The target is a sulfhydryl oxidase from Protostomia, possibly a single domain of it.

Target sequence: MFVGTIGITGCPLDKLSLGRATWSLLHTMAAYYPEKPTAQQQKEMAGFIKGLSTFYPCLPCAIDFRKNLVLNPPELGSRHELSGWLCLQHNLVNKKCHKPLFDCSRVLERWRYGWADGSCDLPGMD

Starting nanobody, numbered sequentially rather than by an antibody scheme: QVQLQESGGGLVQPGGSLRLSCAASGRTSNIYGSSWFRQAPGKEREFVAVARVDDGETFYADSVQGRFTVSRDDAKNTVYLQMNSLKPEDTAVYYCAIRKRDGLGRRVAYWGQGTQVTVSS

Predicted starting complex, target first:
């Protein structure tokens, strides 16, 4: 079902590794979310985000995320809205950790299209 | 696979304009972007502009912002570069590239042969 290279002999993820994997999944899901989602698709995404906030195993992380969801409800009306909203949530964490903020106008370059300069592209084969 | 044919290059005076075209033929499915690069003698190839297919967004290198306009004609699988207010430093071979990707597959660029643009008085 999911194609990955993580073998069965690996070790449990720590807080930082889980966080990176979780942000990568969320940003990718947002980047491939429909531009014109149906009401049902919006409901399903809302349910997914709520479930994540309930079951994420880092308790301080989950409490903080639930607080942020109340203050800033998800923007589910389009791919651009959801991707931008998620980027802003990620920046709330970056600010608390005293990390540089990501330019959210480039979030779809980072997670869907690759950088405009083509640095993410492989050469074609014929 | 895919073939790219560039046209519209030439010699022009500073302040002039040119319009480059690049037509894609062959296996043109899954194109998600069309782009222009350029390479001046003795320099690395550099990004100029890109037009994305599904959302129509465009991006430009800082050196050409406001002077160049990239666009696509989806029915003809053709990308254009309108170059205005040309400067001698715009002199280069201009390359068309298309970007293909099937879902979450690899991002792959295919390149044309290039067309010369010379800006000189």
């Amino acid at each position: 079902m999911f194609v990955g290279t993580i073998g069965i002999t690996g070790c449990p993820l720590d807080k930082l590794s889980l966080g990176r994997a979780t942000w990568s999944l969320l940003h990718t899901m947002a980047a491939y979310y429909p531009e014109k989602p149906t009401a049902q698709q919006q409901k399903e995404m809302a349910g997914f985000i709520k479930g994540l906030s309930t079951f994420y195993p880092c308790l301080p992380c989950a409490i903080d995320f639930r607080k942020n969801l109340v203050l800033n409800p998800p923007e589910l009306g389009s791919r651009h809205e959801l991707s931008g909203w998620l980027c802003l949530q990620h920046n709330l964490v970056n600010k608390k950790c005293h990390k540089p903020l990501f330019d959210c106008s480039r979030v779809l370059e980072r997670w869907r299209y690759g950088w405009a300069d083509g640095s993410c592209d492989l050469p074609g084969m014929d | 696979q895919v073939q790219l044919q560039e046209s519209g290059g030439g010699l022009v005076q500073p302040g002039g304009s040119l319009r480059l075209s690049c037509a894609a033929s062959g296996r043109t499915s899954n194109i998600y972007g069309s782009s222009w690069f350029r390479q001046a003698p003795g320099k690395e190839r550099e990004f100029v502009a890109v037009a994305r297919v599904d959302d129509g967004e465009t991006f430009y290198a800082d050196s050409v912002q406001g002077r160049f306009t990239v666009s696509r004609d989806d029915a003809k699988n053709t990308v254009y570069l309108q170059m205005n207010s040309l400067k001698p430093e715009d002199t280069a071979v201009y390359y068309c590239a298309i970007r293909k990707r099937d879902g979450l597959g690899r991002r792959v660029a295919y390149w044309g042969q290039g067309t010369q643009v010379t800006v000189s008085s």

All structures and binding outcomes here are computed predictions, not laboratory measurements.

## Variant 1: R52F, D54E, R101L

Q: Are R52F, D54E and R101L together a help, a hindrance or neither for binding?

A: A predicted hindrance, so the starting design stays. In the binder's CDR2 loop, Arg52 and Asp54 rest against target Tyr113, and Asp54 also hydrogen-bonds to it and forms a salt bridge with target Arg112. In CDR3, Arg101 hydrogen-bonds to target Tyr32 and the Arg112 backbone, which a leucine side chain cannot do. The variant has no reliable pose, and no single mutation can be blamed.

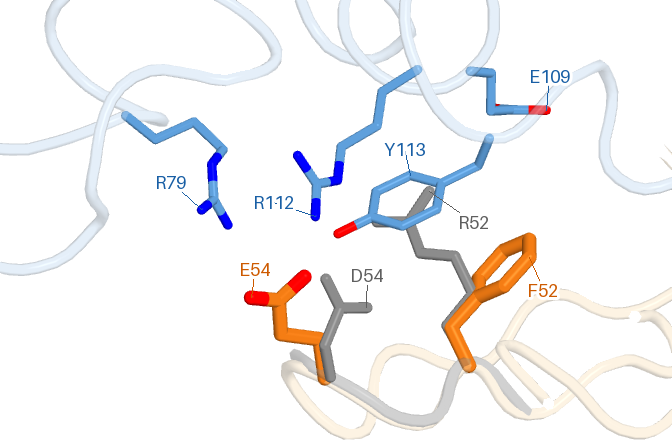
D54E and R52F laid onto the earlier pose near target Arg79, Arg112 and Tyr113, with old side chains gray, new ones orange and target residues blue. In every panel, a dashed line is a polar contact in that particular model; the description keeps to bonds found in a majority of the models.

## Variant 2: R52W, R107T, A109F

Q: Does the nanobody bind better with R52W, R107T and A109F?

A: No, it is predicted to bind far worse. Binder Arg52 touches target Tyr113. In CDR3, Arg107 hydrogen-bonds to the target's Arg112 backbone and pairs backbone to backbone with Leu122, while Ala109 pairs likewise with target Leu122 and Gly124. A bulky phenylalanine might crowd this pairing, and threonine lacks arginine's reach, but the variant's pose is too uncertain to tell.

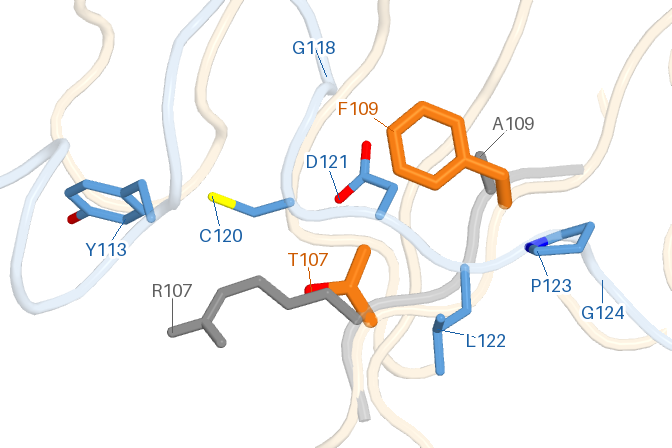
R107T and A109F laid onto the earlier pose near target Tyr113, Asp121, Leu122 and Gly124.

## Variant 3: Y110L

Q: Would the Y110L variant bind better or worse than the best design so far?

A: Far worse, by prediction. Tyr110 in CDR3 lies against target Gly124, and with leucine the binder cannot be placed confidently. Glycine leaves its backbone exposed, and a flat ring may cover that surface better than a branched side chain.

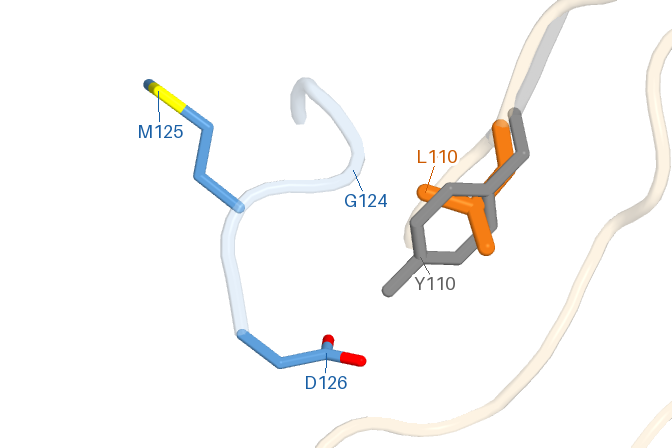
Y110L beside target Gly124, Met125 and Asp126.

## Variant 4: D55N, F59R, R106V

Q: Would D55N, F59R and R106V be worth keeping?

A: No, predicted binding declines sharply. In CDR2, Asp55 touches target His80 and Phe59 covers target Ala116, while Arg106 in CDR3 leans on target Leu122. The mutations remove a negative charge, put a positive one at a nonpolar contact and shorten a packing side chain. Any of these could matter, and no dependable pose emerges to distinguish them.

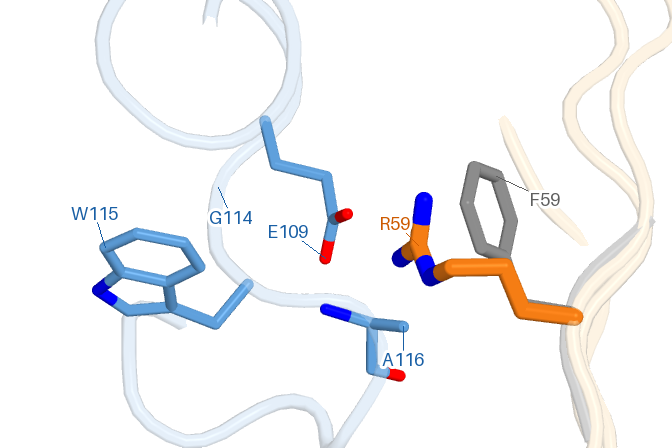
F59R laid onto the earlier pose near target Glu109, Trp115 and Ala116.

## Variant 5: D54L

Q: Does D54L compromise recognition of the target, or improve it?

A: Predicted recognition is severely compromised, with no clear pose. Leucine can reproduce neither the salt bridge from binder Asp54 to target Arg112 nor its hydrogen bond to target Tyr113. This suggests that the CDR2 position needs its acidic group more than extra nonpolar surface.

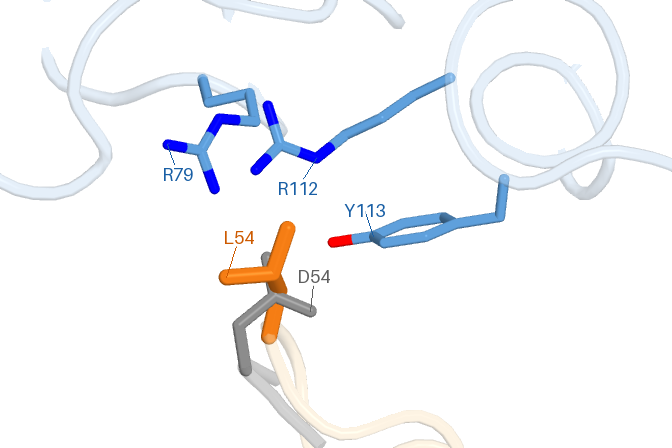
D54L laid onto the earlier pose near target Arg79, Arg112 and Tyr113.

## Variant 6: R106W

Q: What is the verdict on R106W: a help, a hindrance or neither?

A: A large hindrance to computed binding. Arg106 in CDR3 lies against target Leu122. Tryptophan might seem a good partner for leucine, yet the variant finds no convincing placement. Its rigid rings may not fit where a flexible chain does, though the contact alone does not explain so large a loss.

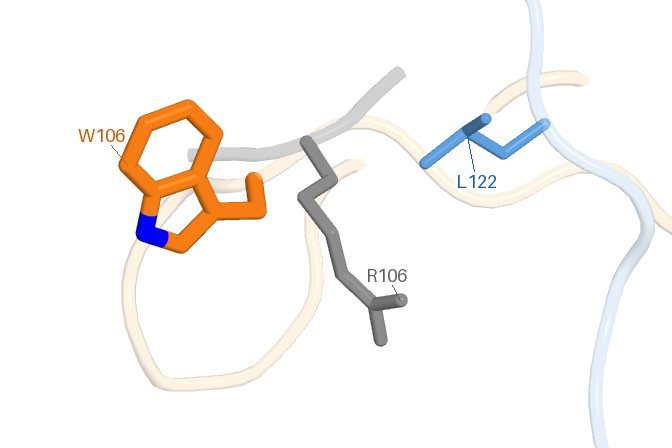
R106W laid onto the earlier pose beside target Leu122.

## Variant 7: R52F, D54E, E57L

Q: Does the nanobody bind better with R52F, D54E and E57L?

A: Yes, predicted binding is better, and this becomes the best design so far. Within CDR2, Phe52 keeps the contact with target Tyr113, and Glu54 keeps the salt bridge to target Arg112 while letting go of Tyr113. Glu57 had no steady partner, whereas Leu57 settles against target Leu108 and Tyr113. Binder Asp55 gains salt bridges to target Arg79 and Arg112, though it also nears the like-charged Glu35, and binder Val108 leaves target Gly124.

Added nonpolar packing and better charge pairing plausibly both contribute. Variant 1 shares R52F and D54E, so the contrast points to gaining Leu57, retaining Arg101, or both.

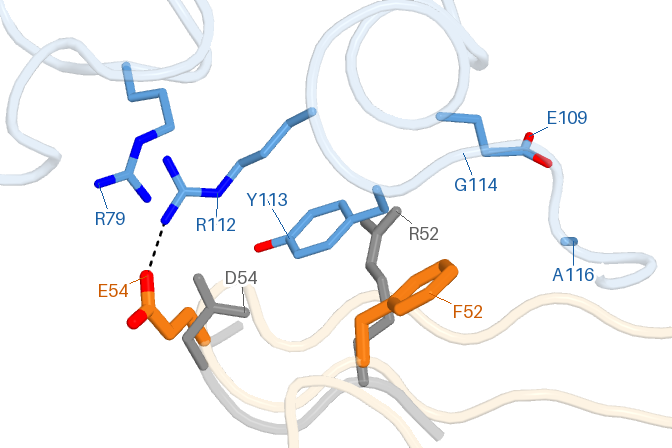
D54E and R52F near target Arg79, Glu109, Arg112 and Tyr113.

## Variant 8: R107K

Q: Would the R107K variant bind better or worse than the best design so far?

A: Worse, as modelled, so Arg107 stays in CDR3. Lysine preserves the hydrogen bonds to the target backbone at Arg112 and Leu122 and still touches Tyr113. It loses the bond to the Tyr113 backbone and the contact with target Asp121, although binder Val108 regains target Gly124. Positive charge alone seems insufficient, perhaps because arginine's broad tip can reach more backbone oxygens at once.

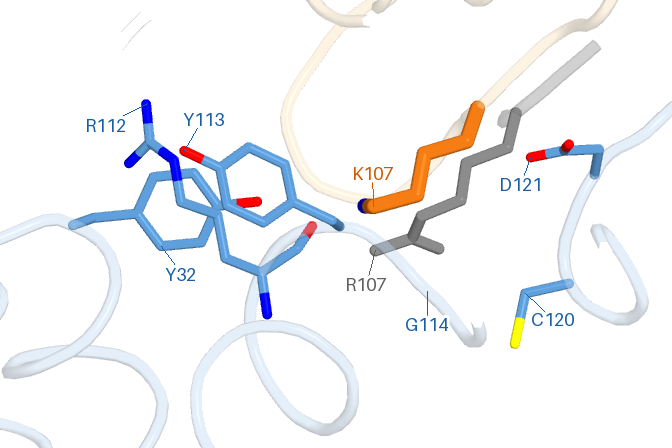
R107K among target Tyr32, Arg112, Tyr113 and Asp121.

## Variant 9: D55G

Q: If D55G were adopted, would it be worth keeping?

A: No, predicted binding falls steeply and the pose becomes uncertain. Asp55 in CDR2 now forms salt bridges with target Arg79 and Arg112, hydrogen-bonds to Tyr113 and touches His80. Glycine removes the side chain and may also loosen the loop. The acid's benefits appear to outweigh any repulsion from target Glu35.

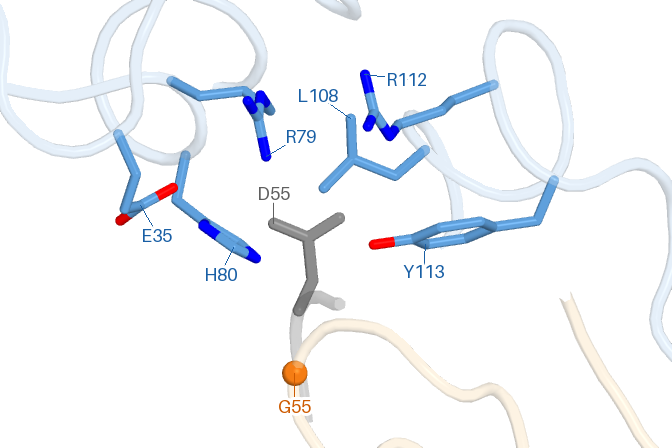
D55G among target Glu35, Arg79, His80, Arg112 and Tyr113.

## Variant 10: D55S, R101I, R106H

Q: How do D55S, R101I and R106H affect recognition of the target?

A: They are predicted to compromise it badly, leaving no trustworthy pose. Serine lacks the charge that binder Asp55 offers target Arg79 and Arg112. In CDR3, isoleucine cannot make Arg101's hydrogen bonds to target Tyr32 and Arg112, and histidine reshapes the contact with target Leu122. Losing the acid would fit the D55G result, but its share is not isolated here.

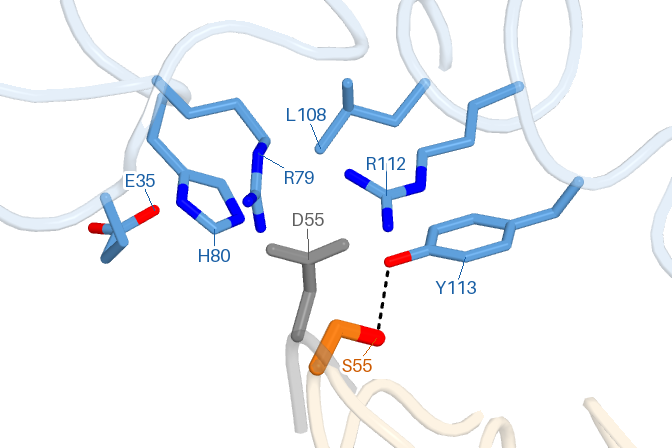
D55S near target Glu35, Arg79, His80 and Arg112.

## Variant 11: Y32L

Q: Is Y32L in the binder a help, a hindrance or neither?

A: A help to predicted binding, and it is carried forward. The binder's Tyr32, in CDR1, touches target Tyr113 and hydrogen-bonds to target Asp121, while leucine keeps only the Tyr113 contact. Binder Arg99 gains hydrogen bonds to the target backbone at Tyr113 and Gly114. Meanwhile, binder Arg101 loses its bonds to target Tyr32 and Arg112, and binder Arg107 no longer touches Asp121. The smaller side chain may let Arg99 settle closer to the target backbone, apparently a worthwhile trade.

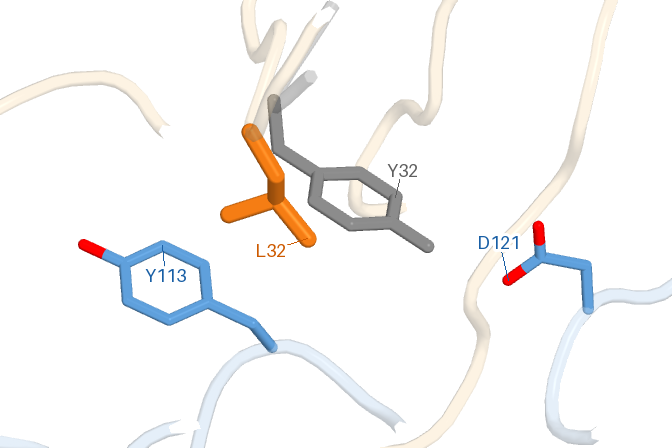
Binder mutation Y32L beside target Tyr113 and Asp121.

## Variant 12: G103Y

Q: Does the nanobody bind better with G103Y?

A: Yes, it is expected to bind better, and the mutation is kept. Neither glycine nor tyrosine at this CDR3 position touches the target steadily, and neighbouring Leu104 loses its contact with target Tyr32. The contacts do not explain the gain, though replacing glycine might restrain the loop in a useful shape.

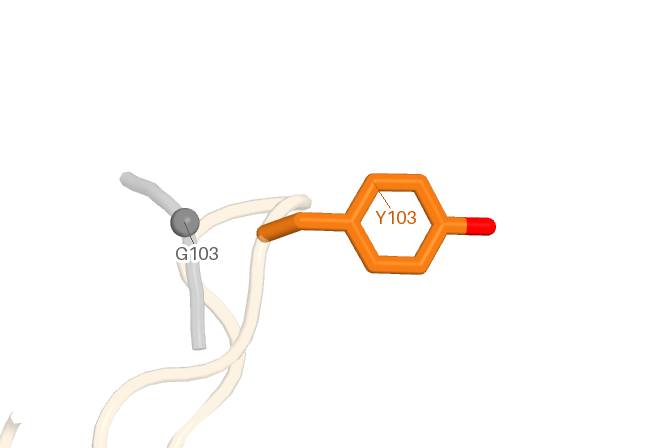
G103Y, with no target residue close enough to be drawn.

## Variant 13: V53I

Q: Would the V53I variant bind better or worse than the best design so far?

A: Neither; predicted binding is about the same, so Val53 stays. Although its CDR2 neighbours engage the target, neither valine nor isoleucine makes a lasting contact here. A little extra nonpolar bulk probably has nothing to act on.

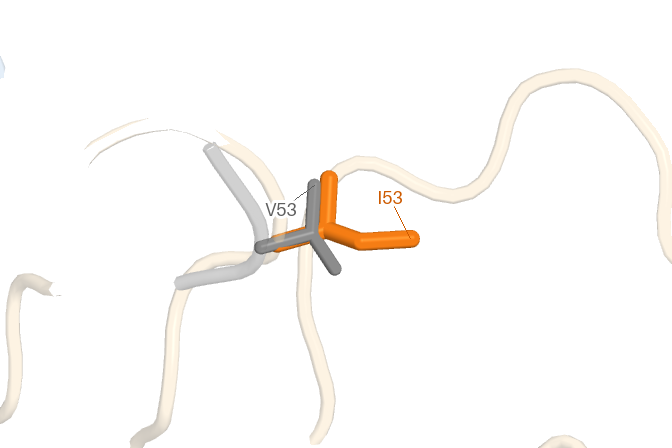
V53I, with no target residue near enough to show.

## Variant 14: V50M, F59S, V108T

Q: Would V50M, F59S and V108T be worth adopting?

A: No, computed binding declines greatly. In CDR2, Met50 retains the contact with target Ala116, but Ser59 only grazes target Glu109 and Ala116, which Phe59 covers. In CDR3, Thr108 still meets target Leu122. Binder Phe52 gains a contact with Ala116, while hydrogen bonds vanish from binder Arg99 to target Gly114 and from binder Arg107 to target Tyr32. Losing the Phe59 ring is a plausible cause, although the other mutations may contribute.

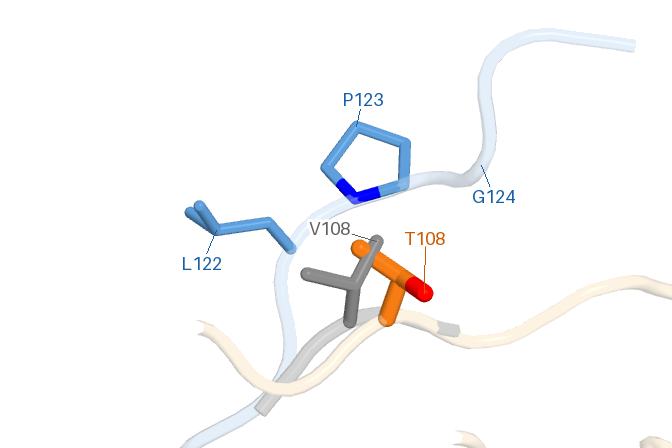
V108T beside target Leu122, Pro123 and Gly124.

## Variant 15: L32P, L57F, R107M

Q: Do L32P, L57F and R107M improve recognition of the target, or compromise it?

A: Modelled recognition is heavily compromised, so they are dropped. Binder Leu32 and Leu57 both touch target Tyr113, and Leu57 also meets Leu108. Proline could distort CDR1, and phenylalanine could crowd that patch. Methionine cannot replace the side-chain hydrogen bonds from binder Arg107 to target Tyr32 and the Arg112 backbone. Without a reliable pose, these remain possibilities.

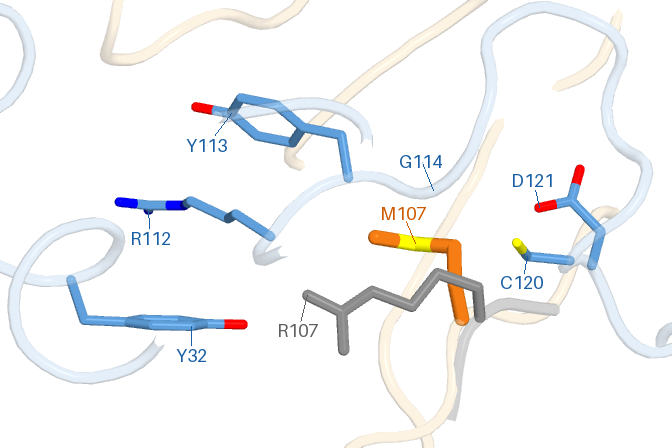
R107M among target Tyr32, Arg112, Tyr113 and Asp121.

## The best design and its lessons

The best design overall carries Y32L, R52F, D54E, E57L and G103Y. It is predicted to bind far better than the starting nanobody, with moderate confidence in its interface.

Final sequence: QVQLQESGGGLVQPGGSLRLSCAASGRTSNILGSSWFRQAPGKEREFVAVAFVEDGLTFYADSVQGRFTVSRDDAKNTVYLQMNSLKPEDTAVYYCAIRKRDYLGRRVAYWGQGTQVTVSS

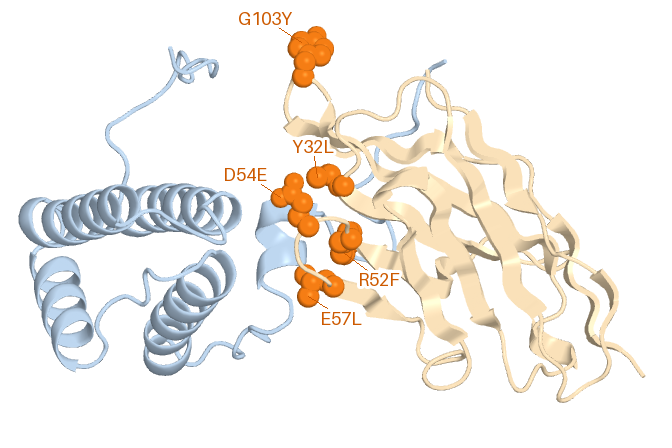
The whole final complex, with the target pale blue, the binder pale orange and side chains that differ from the start as orange spheres.

Q: What does this target want from a binder?

A: The predictions favor nonpolar side chains around target Tyr113, supplied by binder Leu32, Phe52 and Leu57, next to acids at binder positions 54 and 55 that face target Arg79 and Arg112. Binder Phe37, Phe47, Val50 and Phe59 cover the target's Ala116 and Asp117 stretch, though none is tested alone.

In CDR3, they favor arginine at 107 for hydrogen bonding to the target backbone, a role that the untested Arg99 shares while also pairing with target Asp121. The backbone at binder positions 107 and 109 binds along target Leu122 to Gly124, flanked by binder Arg106 and Tyr110. Tyrosine is preferred to glycine at binder position 103 despite making no steady contact.

The predictions argue against removing either CDR2 acid, or placing tryptophan at 106, lysine at 107 or leucine at 110 in the binder. More tentatively, since the evidence comes from combined mutations, they also disfavor polar replacements for Phe59.